Substitutions in an antibody Fv directed against a virion structural protein

The target is a virion structural protein with the sequence: MILRQLGSNQTELSLNNGNSIFFSYETPVAGFDAEDGFFKTETYYSKTTSRHINQYFKHVDENDINVVPDEYIVALVNHDVK

The starting Fv, numbered sequentially along each chain, is: VH: QVQLQESGPGLVKPSETLSLTCTVSGFTDGYYLYHWVRQAPGKGLEWLGVIFGGEITLYNTPFTSRLTISVDTSKNQFSLKLSSVTAADTAVYYCARSRVSAMKHWGQGTLVTVSS VL: EIVLTQSPDFQSVTPKEKVTITCRASQSVNNQLHWYQQKPDQSPKLLIKHASTLQSGIPSRFSGSGSGTDFTLTINSLEAEDAATYYCQQSYRYPWTFGQGTKLEIK

Structure prediction before any mutation:
């Protein structure tokens, strides 16, 4: 488990199973699934959070990012991080 | 390799509740998404709904008033209840598992006939 | 909801020929479009996920392409065992939806 500060209020948690979870402030909003690739929340939070998500994916084609409900990301955090 | 298996009555009377259970080897509540999909005889696949995180459900629009999907983690099972059935609900019912997107693992399917 | 329309509904094909099946989405689904094969009396089998990613154990004669609204499944040299019904499915937005299916038969 590796925690990385990617910028101000922008944190990535990398897990041993190959999953990653990206936080805007304390909110998990995006990440990488080892089986299905990149994902991001379908929920709009704020302009700042949207900017953080765009920065996180600045080198990723938008077509390759899965859009998911917040409940999926919360469940992943609860399972992988506890 | 994960295995999913549907079980339940093959015959249900009109106006009653169709009830099915999917038993999952290696059940991991909160990590995988668990789906119900059906297929009327000679017809295509119809996604019914999903459960994840133990109690978070999303249902296909026509079924929001009749469908309940639930989990029993102690039995490694998730279940479908479809109320007020008609002959139009006659179908093969599949359970399936996914992560973010595609449903990679499927049960074998079980035919449920709605008839008097 | 997002409607997926497949073409053709049915096709009778000669072995070793190239087969092309299309799937059109009523709105963009990015690359969250997946292809399944279903043989008679069997459950669906995932062939391709995310438009073009061939699943482990699936023959290399199968390929997928497209993004947004227009997607194609190709079988480059049809084998007799490929006689089946093929479905596209989108996971971009709930409710998840399937195309109506394309049935392939061998001449």
């Amino acid at each position: 488990m590796i925690l990385r500060q990617l910028g101000s209020n922008q944190t990535e948690l990398s897990l041993n199973n190959g999953n990653s979870i990206f936080f805007s402030y304390e909110t998990p909003v995006a990440g990488f699934d080892a089986e299905d690739g990149f994902f991001k929340t379908e929920t709009y939070y704020s302009k700042t959070t949207s900017r953080h998500i765009n920065q996180y994916f600045k080198h990723v084609d938008e077509n390759d990012i899965n859009v998911v409900p917040d409940e999926y990301i919360v469940a992943l955090v609860n399972h992988d991080v506890k | 390799q994960v295995q999913l298996q549907e079980s339940g009555p093959g015959l249900v009377k009109p106006s009653e509740t169709l009830s099915l259970t999917c038993t999952v080897s290696g059940f991991t509540d909160g990590y995988y998404l668990y789906h119900w999909v059906r297929q009327a005889p000679g017809k295509g696949l119809e996604w019914l709904g999903v459960i994840f995180g133990g109690e978070i459900t999303l249902y296909n629009t026509p079924f929001t008033s009749r469908l309940t999907i639930s989990v029993d983690t102690s039995k490694n099972q998730f279940s479908l209840k479809l109320s007020s059935v008609t002959a139009a609900d006659t179908a093969v019912y599949y359970c399936a598992r996914s992560r973010v997107s595609a449903m990679k693992h499927w049960g074998q399917g079980t035919l449920v006939t709605v008839s008097s | 909801e997002i409607v997926l329309t497949q073409s053709p509904d049915f096709q009778s094909v000669t072995p070793k020929e190239k087969v092309t099946i299309t799937c059109r989405a009523s709105q963009s689904v990015n690359n969250q479009l997946h292809w399944y094969q279903q043989k008679p009396d069997q459950s669906p089998k995932l062939l391709i996920k995310h438009a073009s990613t061939l699943q482990s154990g699936i023959p290399s004669r199968f390929s997928g392409s497209g993004s947004g609204t227009d997607f194609t499944l190709t079988i480059n040299s049809l084998e007799a065992e490929d006689a089946a019904t093929y479905y596209c499915q989108q996971s971009y937005r709930y409710p998840w939806t399937f195309g109506q299916g394309t049935k392939l038969e061998i001449k």

All structures and effects on binding described here come from computation, and none has been measured.

The first candidate carries VH F52K, which replaces a CDR-H2 phenylalanine lying against Glu71 and Tyr72 on a helix of the target. Modelled in complex with the target, the variant is a much weaker binder than the starting design. It cannot be placed reliably, so its contacts are unknown, but a flexible, charged lysine is probably a poor substitute for a flat ring here, even with a glutamate nearby.

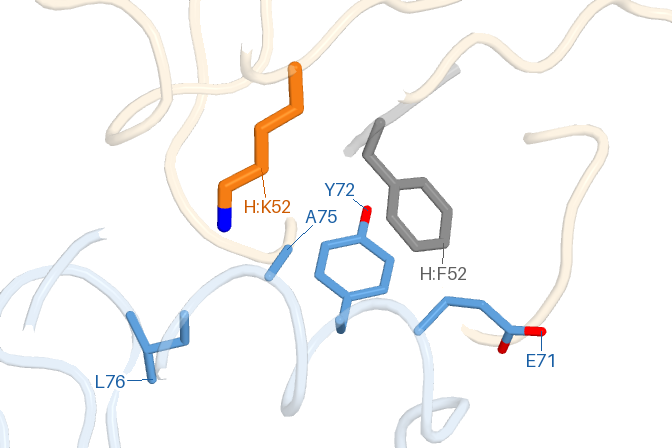
VH F52K is shown with target Glu71, Tyr72, Ala75 and Leu76, with the old side chain in gray, the new one in orange and target residues in blue. Only one of the repeated predictions is pictured each time, with dashes for its possible hydrogen bonds; only those that persist from model to model count as bonds in the text.

VH V100N alters a CDR-H3 valine that nestles among target Asp33, Asp36, Asn66 and Tyr72 and hydrogen-bonds to Asp36 through its backbone. In predicted binding, the substitution leaves the Fv inferior to the starting design. No dependable model of the complex emerges. Asparagine is close to valine in size, which suggests that the site prefers a nonpolar side chain despite its polar surroundings.

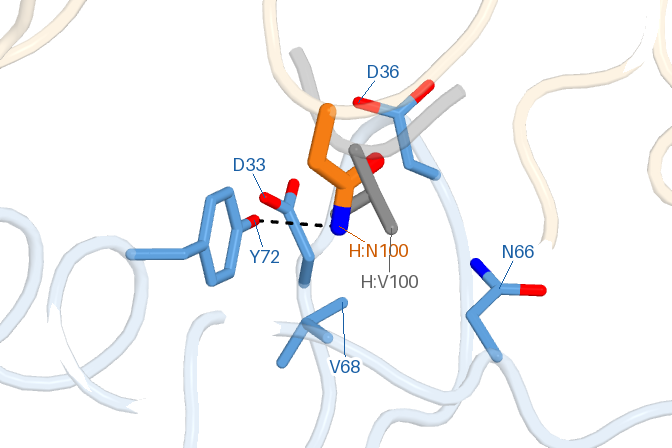
VH V100N is shown among target Asp33, Asp36, Asn66 and Tyr72.

The adjacent VH Arg99, changed in R99I, forms a salt bridge with target Asp33, rests against Glu35 and Tyr72, and hydrogen-bonds to the latter. The computed outcome is a large loss of binding, and the variant has no well-defined bound position. Isoleucine lacks the charge, reach and hydrogen-bond donors that presumably suit arginine to this acidic patch.

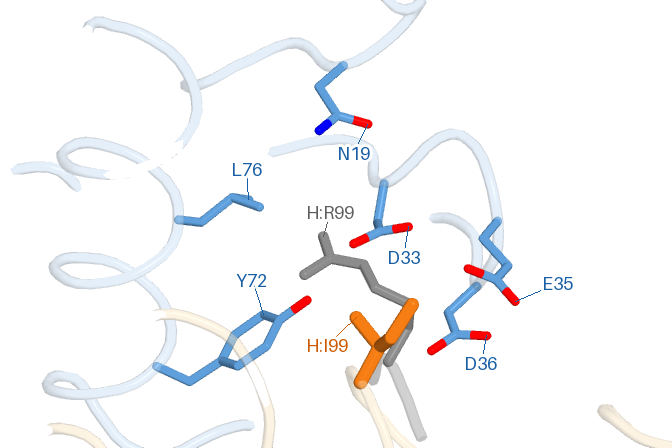
VH R99I is shown with target Asp33, Glu35, Asp36 and Tyr72.

VH T28S removes a methyl group from a CDR-H1 threonine that touches target His79. This is predicted to hurt binding. The methyl group may contribute to packing against the histidine, although without a trustworthy structure of the variant that explanation remains tentative.

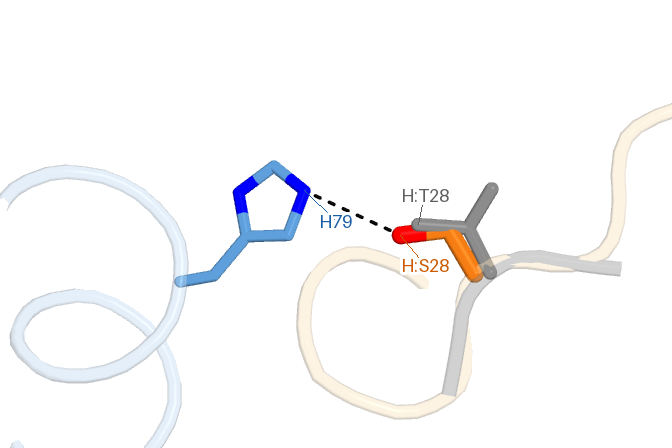
VH T28S is shown beside target His79.

VH F52N puts a small, neutral amide in place of the ring that covers target Glu71 and Tyr72. The calculation points to a large loss of affinity and leaves the binding geometry unresolved. Since lysine and asparagine both fare badly, the likely common cause is removal of the aromatic surface. The starting design remains the best design so far.

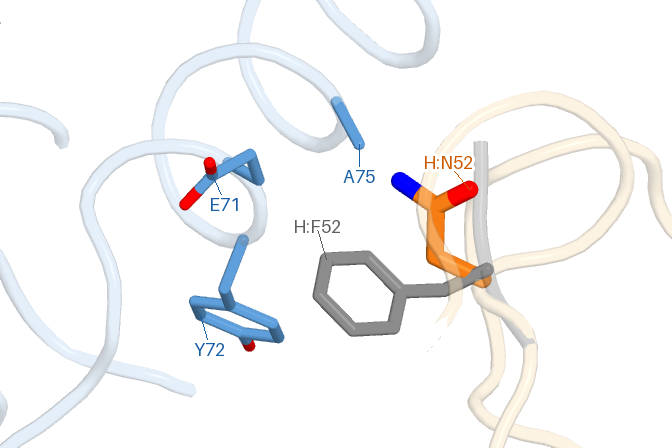
VH F52N, superimposed on the earlier design's pose, is shown with target Glu71, Tyr72 and Ala75.

VL N31R changes a CDR-L1 asparagine that lies against target Asn63, hydrogen-bonds to its backbone through both main chain and side chain, and also bonds to Asp64. In the modelled complex, the variant is a much stronger binder, and it becomes the best design so far. VL Arg31 retains the packing and main-chain bond with target Asn63 and forms salt bridges with Asp61 and Asp64. A long, positive side chain appears well matched to these carboxylates, enough to outweigh the loss of packing between VH Arg99 and target Tyr72.

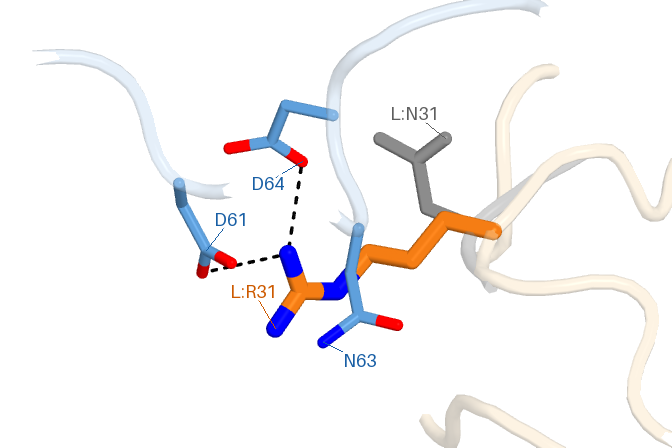
VL N31R is shown with target Asp61, Asn63 and Asp64.

With VL Arg31 carried forward, VH S101Y enlarges a CDR-H3 serine whose backbone and hydroxyl both now hydrogen-bond to target Asp36. The resulting Fv is expected to bind far less well than the best design so far. Its placement on the target is uncertain, but tyrosine holds its hydroxyl much farther from the backbone and probably cannot reproduce the close approach of serine.

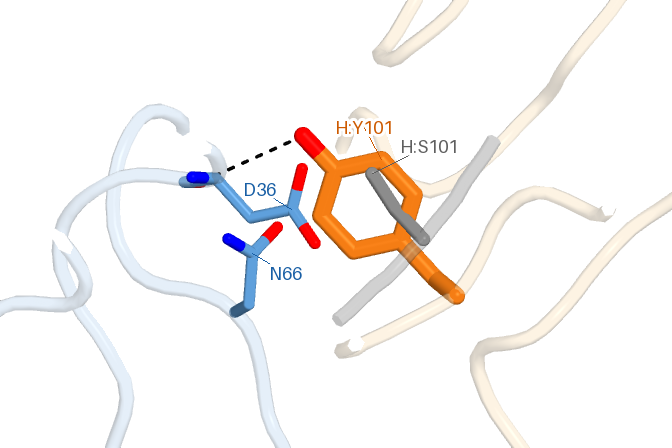
VH S101Y is shown with target Asp36 and Asn66.

VH V100R introduces a positive charge where valine sits among target Asp33, Asp36, Asn66 and Tyr72. The predicted result is a severe loss of binding, with no credible bound arrangement. Although the aspartates might seem natural partners for arginine, the space between them may accommodate only a compact side chain.

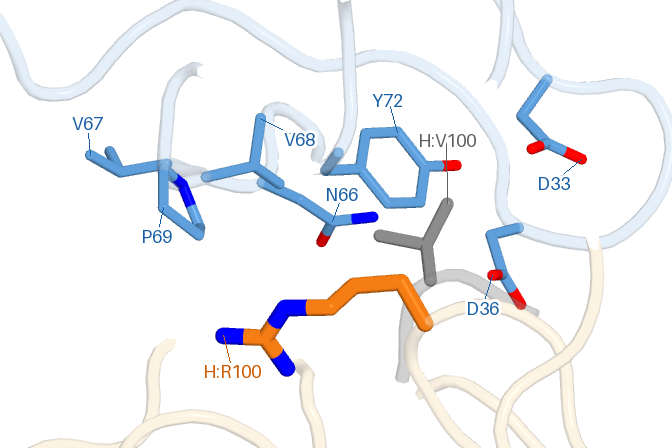
VH V100R is shown with target Asp33, Asp36, Asn66, Val68 and Tyr72.

VH L58F replaces a CDR-H2 leucine that makes no consistent contact with the target. The substitution is predicted to help binding and is carried forward. The new ring reaches target Pro69, and the favorable packing of aromatic rings against proline offers a plausible reason for the gain. Elsewhere, VH Val100 acquires a contact with target Phe39, while VH Tyr31 loses touch with target Leu76 and VH Tyr32 loses a hydrogen bond to target Glu35.

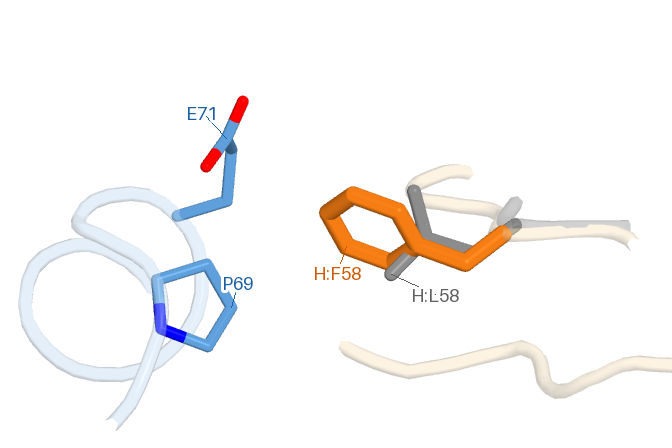
VH L58F is shown with target Pro69 and Glu71.

VH F58W then enlarges the ring that meets target Pro69. The calculation suggests little effect on affinity, and phenylalanine is retained. Tryptophan lies against the same proline, so its extra surface apparently adds little. Nearby contacts are merely exchanged, as VH Tyr31 moves from target His79 to Asp80 and VH Phe52 trades target Glu71 for Leu76.

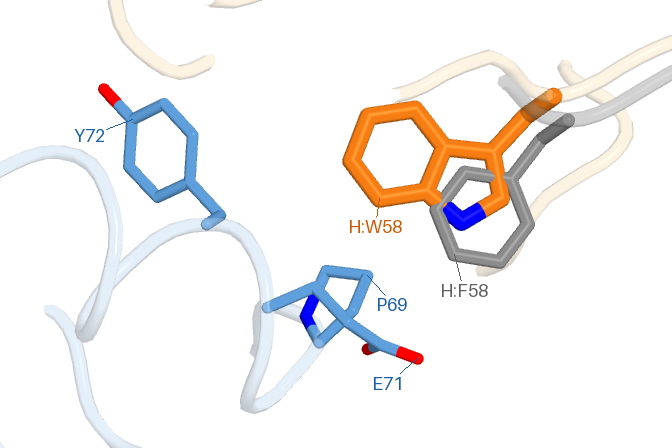
VH F58W is shown with target Pro69, Glu71 and Tyr72.

VL S91M lengthens a CDR-L3 residue that only grazes target Val67. As modelled, this variant is a much weaker binder than the best design so far. Methionine finds no stable partner on the target, while VH Tyr31 gains contact with target Leu76 and VL His50 packs against target Asn66. These contacts do not explain the loss.

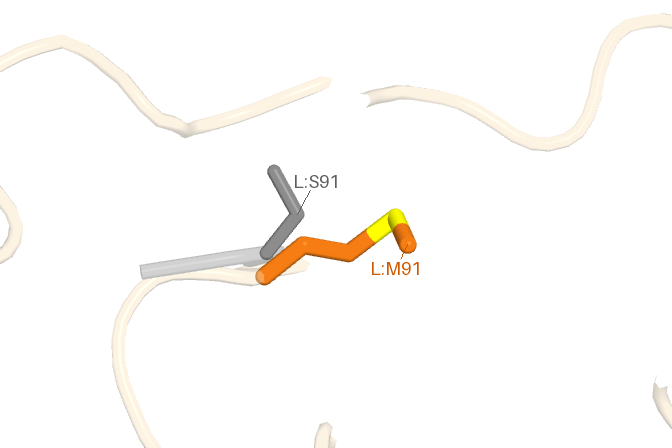
VL S91M is shown with no target residue near enough to be drawn.

VL R31F exchanges the arginine that pairs with target Asp61 and Asp64, and bonds to the backbone of Asn63, for an uncharged ring. Predicted binding falls far below that of the best design so far. Phenylalanine lies along target Asn63, Asp64, Ile65 and Asn66, but the salt bridges and main-chain bond disappear, and packing alone seems unable to replace them. In addition, VH Tyr31 regains target Leu76 and VH Val100 loses target Phe39.

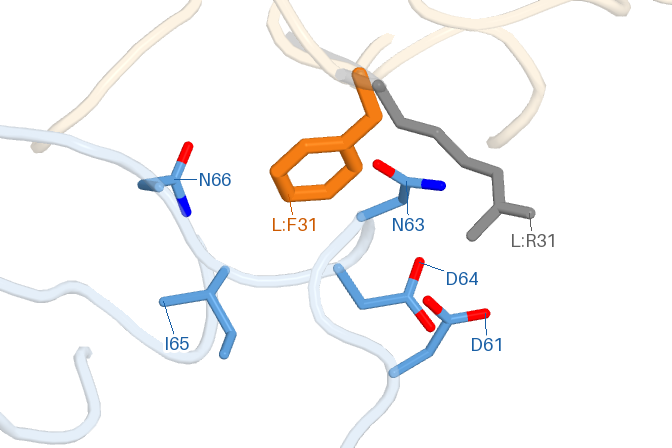
VL R31F is shown with target Asp61, Asn63, Asp64, Ile65 and Asn66.

VH V100R recurs in the design containing VH Phe58, where the valine touches target Phe39 as well as Asp33, Asp36, Asn66 and Tyr72. The computed outcome is again a large loss of binding, without a reliable structure. Agreement between the two backgrounds supports the inference that arginine is too long or too polar for this site.

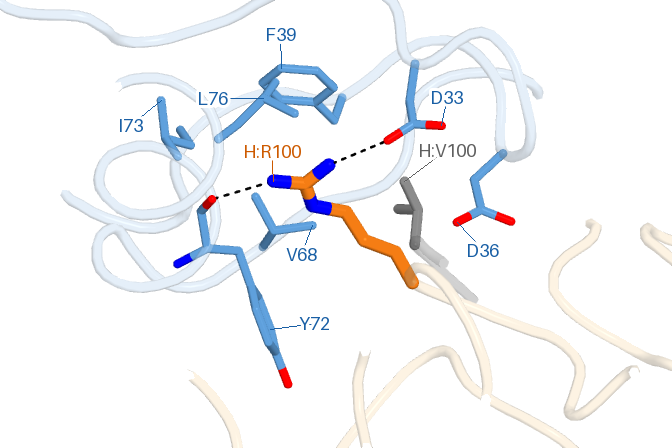
VH V100R is shown with target Asp33, Asp36, Phe39 and Tyr72.

VL H50Y alters a CDR-L2 histidine that leans on target Asp36 and hydrogen-bonds to Asn66. The change is expected to impair binding severely. No convincing complex is obtained, but the longer tyrosine may both crowd these residues and forfeit the hydrogen bond made by the imidazole.

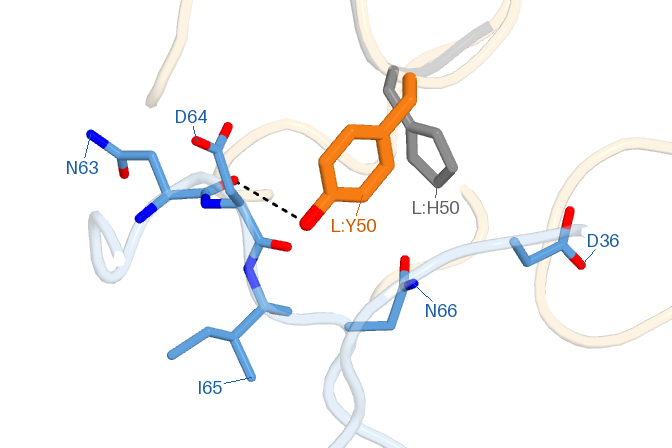
VL H50Y is shown with target Asp36, Asp64 and Asn66.

VH V100I adds a single carbon to the valine enclosed by target Asp33, Asp36, Phe39, Asn66 and Tyr72. The prediction indicates essentially unchanged affinity, so valine stays. Isoleucine preserves the backbone bond to target Asp36 and most of the packing, exchanging Asp33 for Val68, and a salt bridge appears between VL Arg93 and target Glu42. Set beside asparagine and arginine, this result suggests that the position calls for a branched aliphatic side chain.

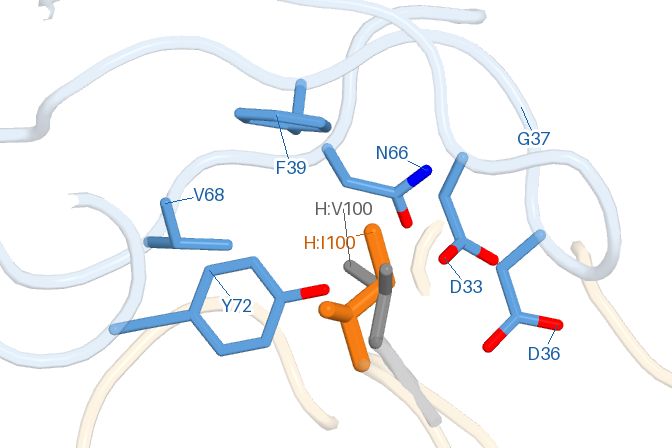
VH V100I is shown with target Asp33, Asp36, Phe39, Asn66, Val68 and Tyr72.

VL R31E reverses the charge of the residue that contacts target Asn63 and bridges to Asp61 and Asp64. The modelled variant is a far weaker binder, and its position on the target cannot be established. Repulsion from the aspartates is the likely cause, consistent with the advantage of arginine over both asparagine and phenylalanine here.

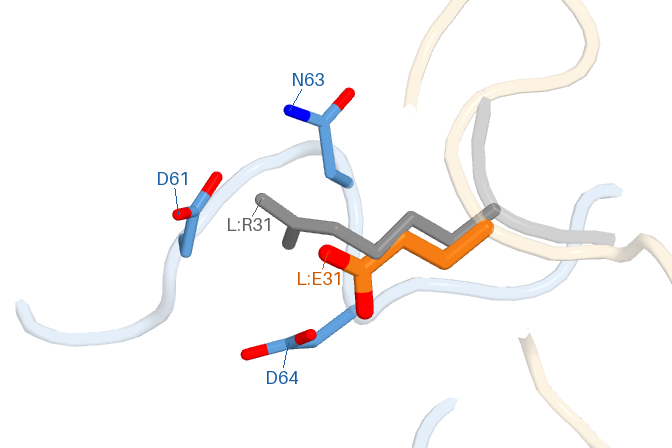
VL R31E is shown with target Asp61, Asn63 and Asp64.

On the other chain, VH Y31F removes the hydroxyl from a CDR-H1 tyrosine that hydrogen-bonds to target Asn19 and touches His79. In predicted binding, this candidate is superior to the best design so far and takes its place. The bond to target Asn19 is gone, but the ring now lies along Tyr72, Ala75, Leu76 and His79, a largely nonpolar helical face that probably suits phenylalanine better. Other shifts may contribute. The backbone of VH Gly30 bonds to target His79 and VH Arg99 gains a salt bridge with target Glu35, while target Tyr72 loses its hydrogen bond to VH Arg99 and its contact with VH Val100.

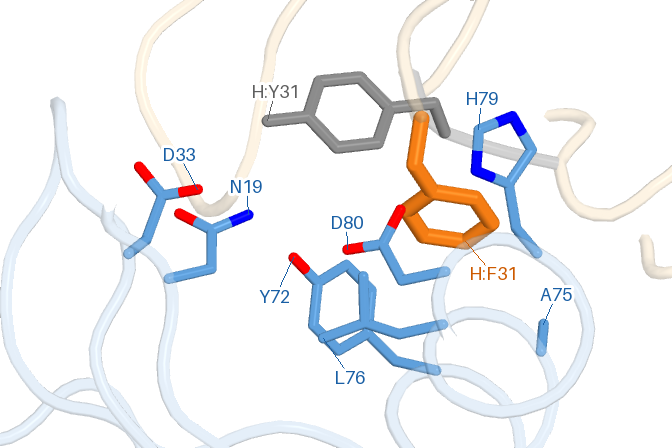
VH Y31F is shown with target Asn19, Tyr72, Ala75, Leu76 and His79.

VH A102S adds a hydroxyl to a CDR-H3 alanine that has no persistent contact with the target. The computed outcome is no real change in binding, and alanine is kept. Serine only brushes target Asp36, presumably too lightly to matter.

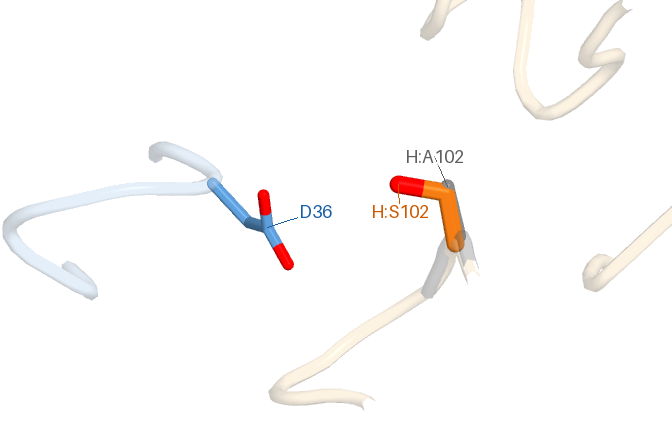
VH A102S is shown beside target Asp36.

The best design overall combines VL N31R + VH L58F + VH Y31F. Its interface is modelled with confidence, and it is predicted to bind far better than the starting Fv.

Its sequence is: VH: QVQLQESGPGLVKPSETLSLTCTVSGFTDGFYLYHWVRQAPGKGLEWLGVIFGGEITFYNTPFTSRLTISVDTSKNQFSLKLSSVTAADTAVYYCARSRVSAMKHWGQGTLVTVSS VL: EIVLTQSPDFQSVTPKEKVTITCRASQSVNRQLHWYQQKPDQSPKLLIKHASTLQSGIPSRFSGSGSGTDFTLTINSLEAEDAATYYCQQSYRYPWTFGQGTKLEIK

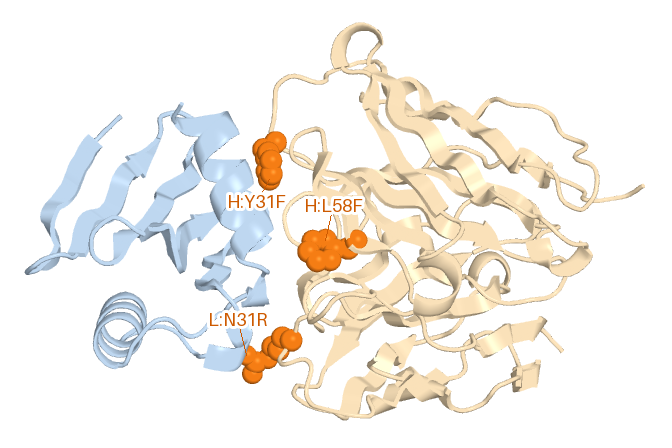
The whole final complex is shown with the target in pale blue, the Fv in pale orange and the side chains that differ from the starting design as orange spheres.

Taken together, the predictions favor a binder that offers positive charge to the acidic patches of this target. Arginine is preferred at VL position 31, facing target Asp61 and Asp64, and at VH position 99, facing target Asp33 and Glu35. In the final model VL Lys49 also pairs with target Asp36, and VH Lys104 with target Glu35, although neither lysine is varied here.

The predictions also favor aromatic rings along the target helix that runs through Glu71, Tyr72, Ala75, Leu76 and His79, and on the preceding Pro69. Phenylalanine serves at VH positions 31, 52 and 58, with tyrosine less favorable at 31 and tryptophan offering no advantage at 58. Around target Asp36 and Asn66, fit appears to matter more than charge, and the preferred residues are valine or isoleucine at VH position 100, serine at VH position 101 and histidine at VL position 50.

The changes to avoid, on the same computed evidence, are a neutral or acidic residue at VL position 31, loss of the arginine at VH position 99 or the ring at VH position 52, and a polar or charged residue at VH position 100. Added bulk at VH position 101 and VL positions 50 and 91 is likewise disfavored, as is trimming VH Thr28 to serine. A nearby carboxylate alone is thus no reason to introduce a basic residue, which seems to help only where it has room and displaces no important packing.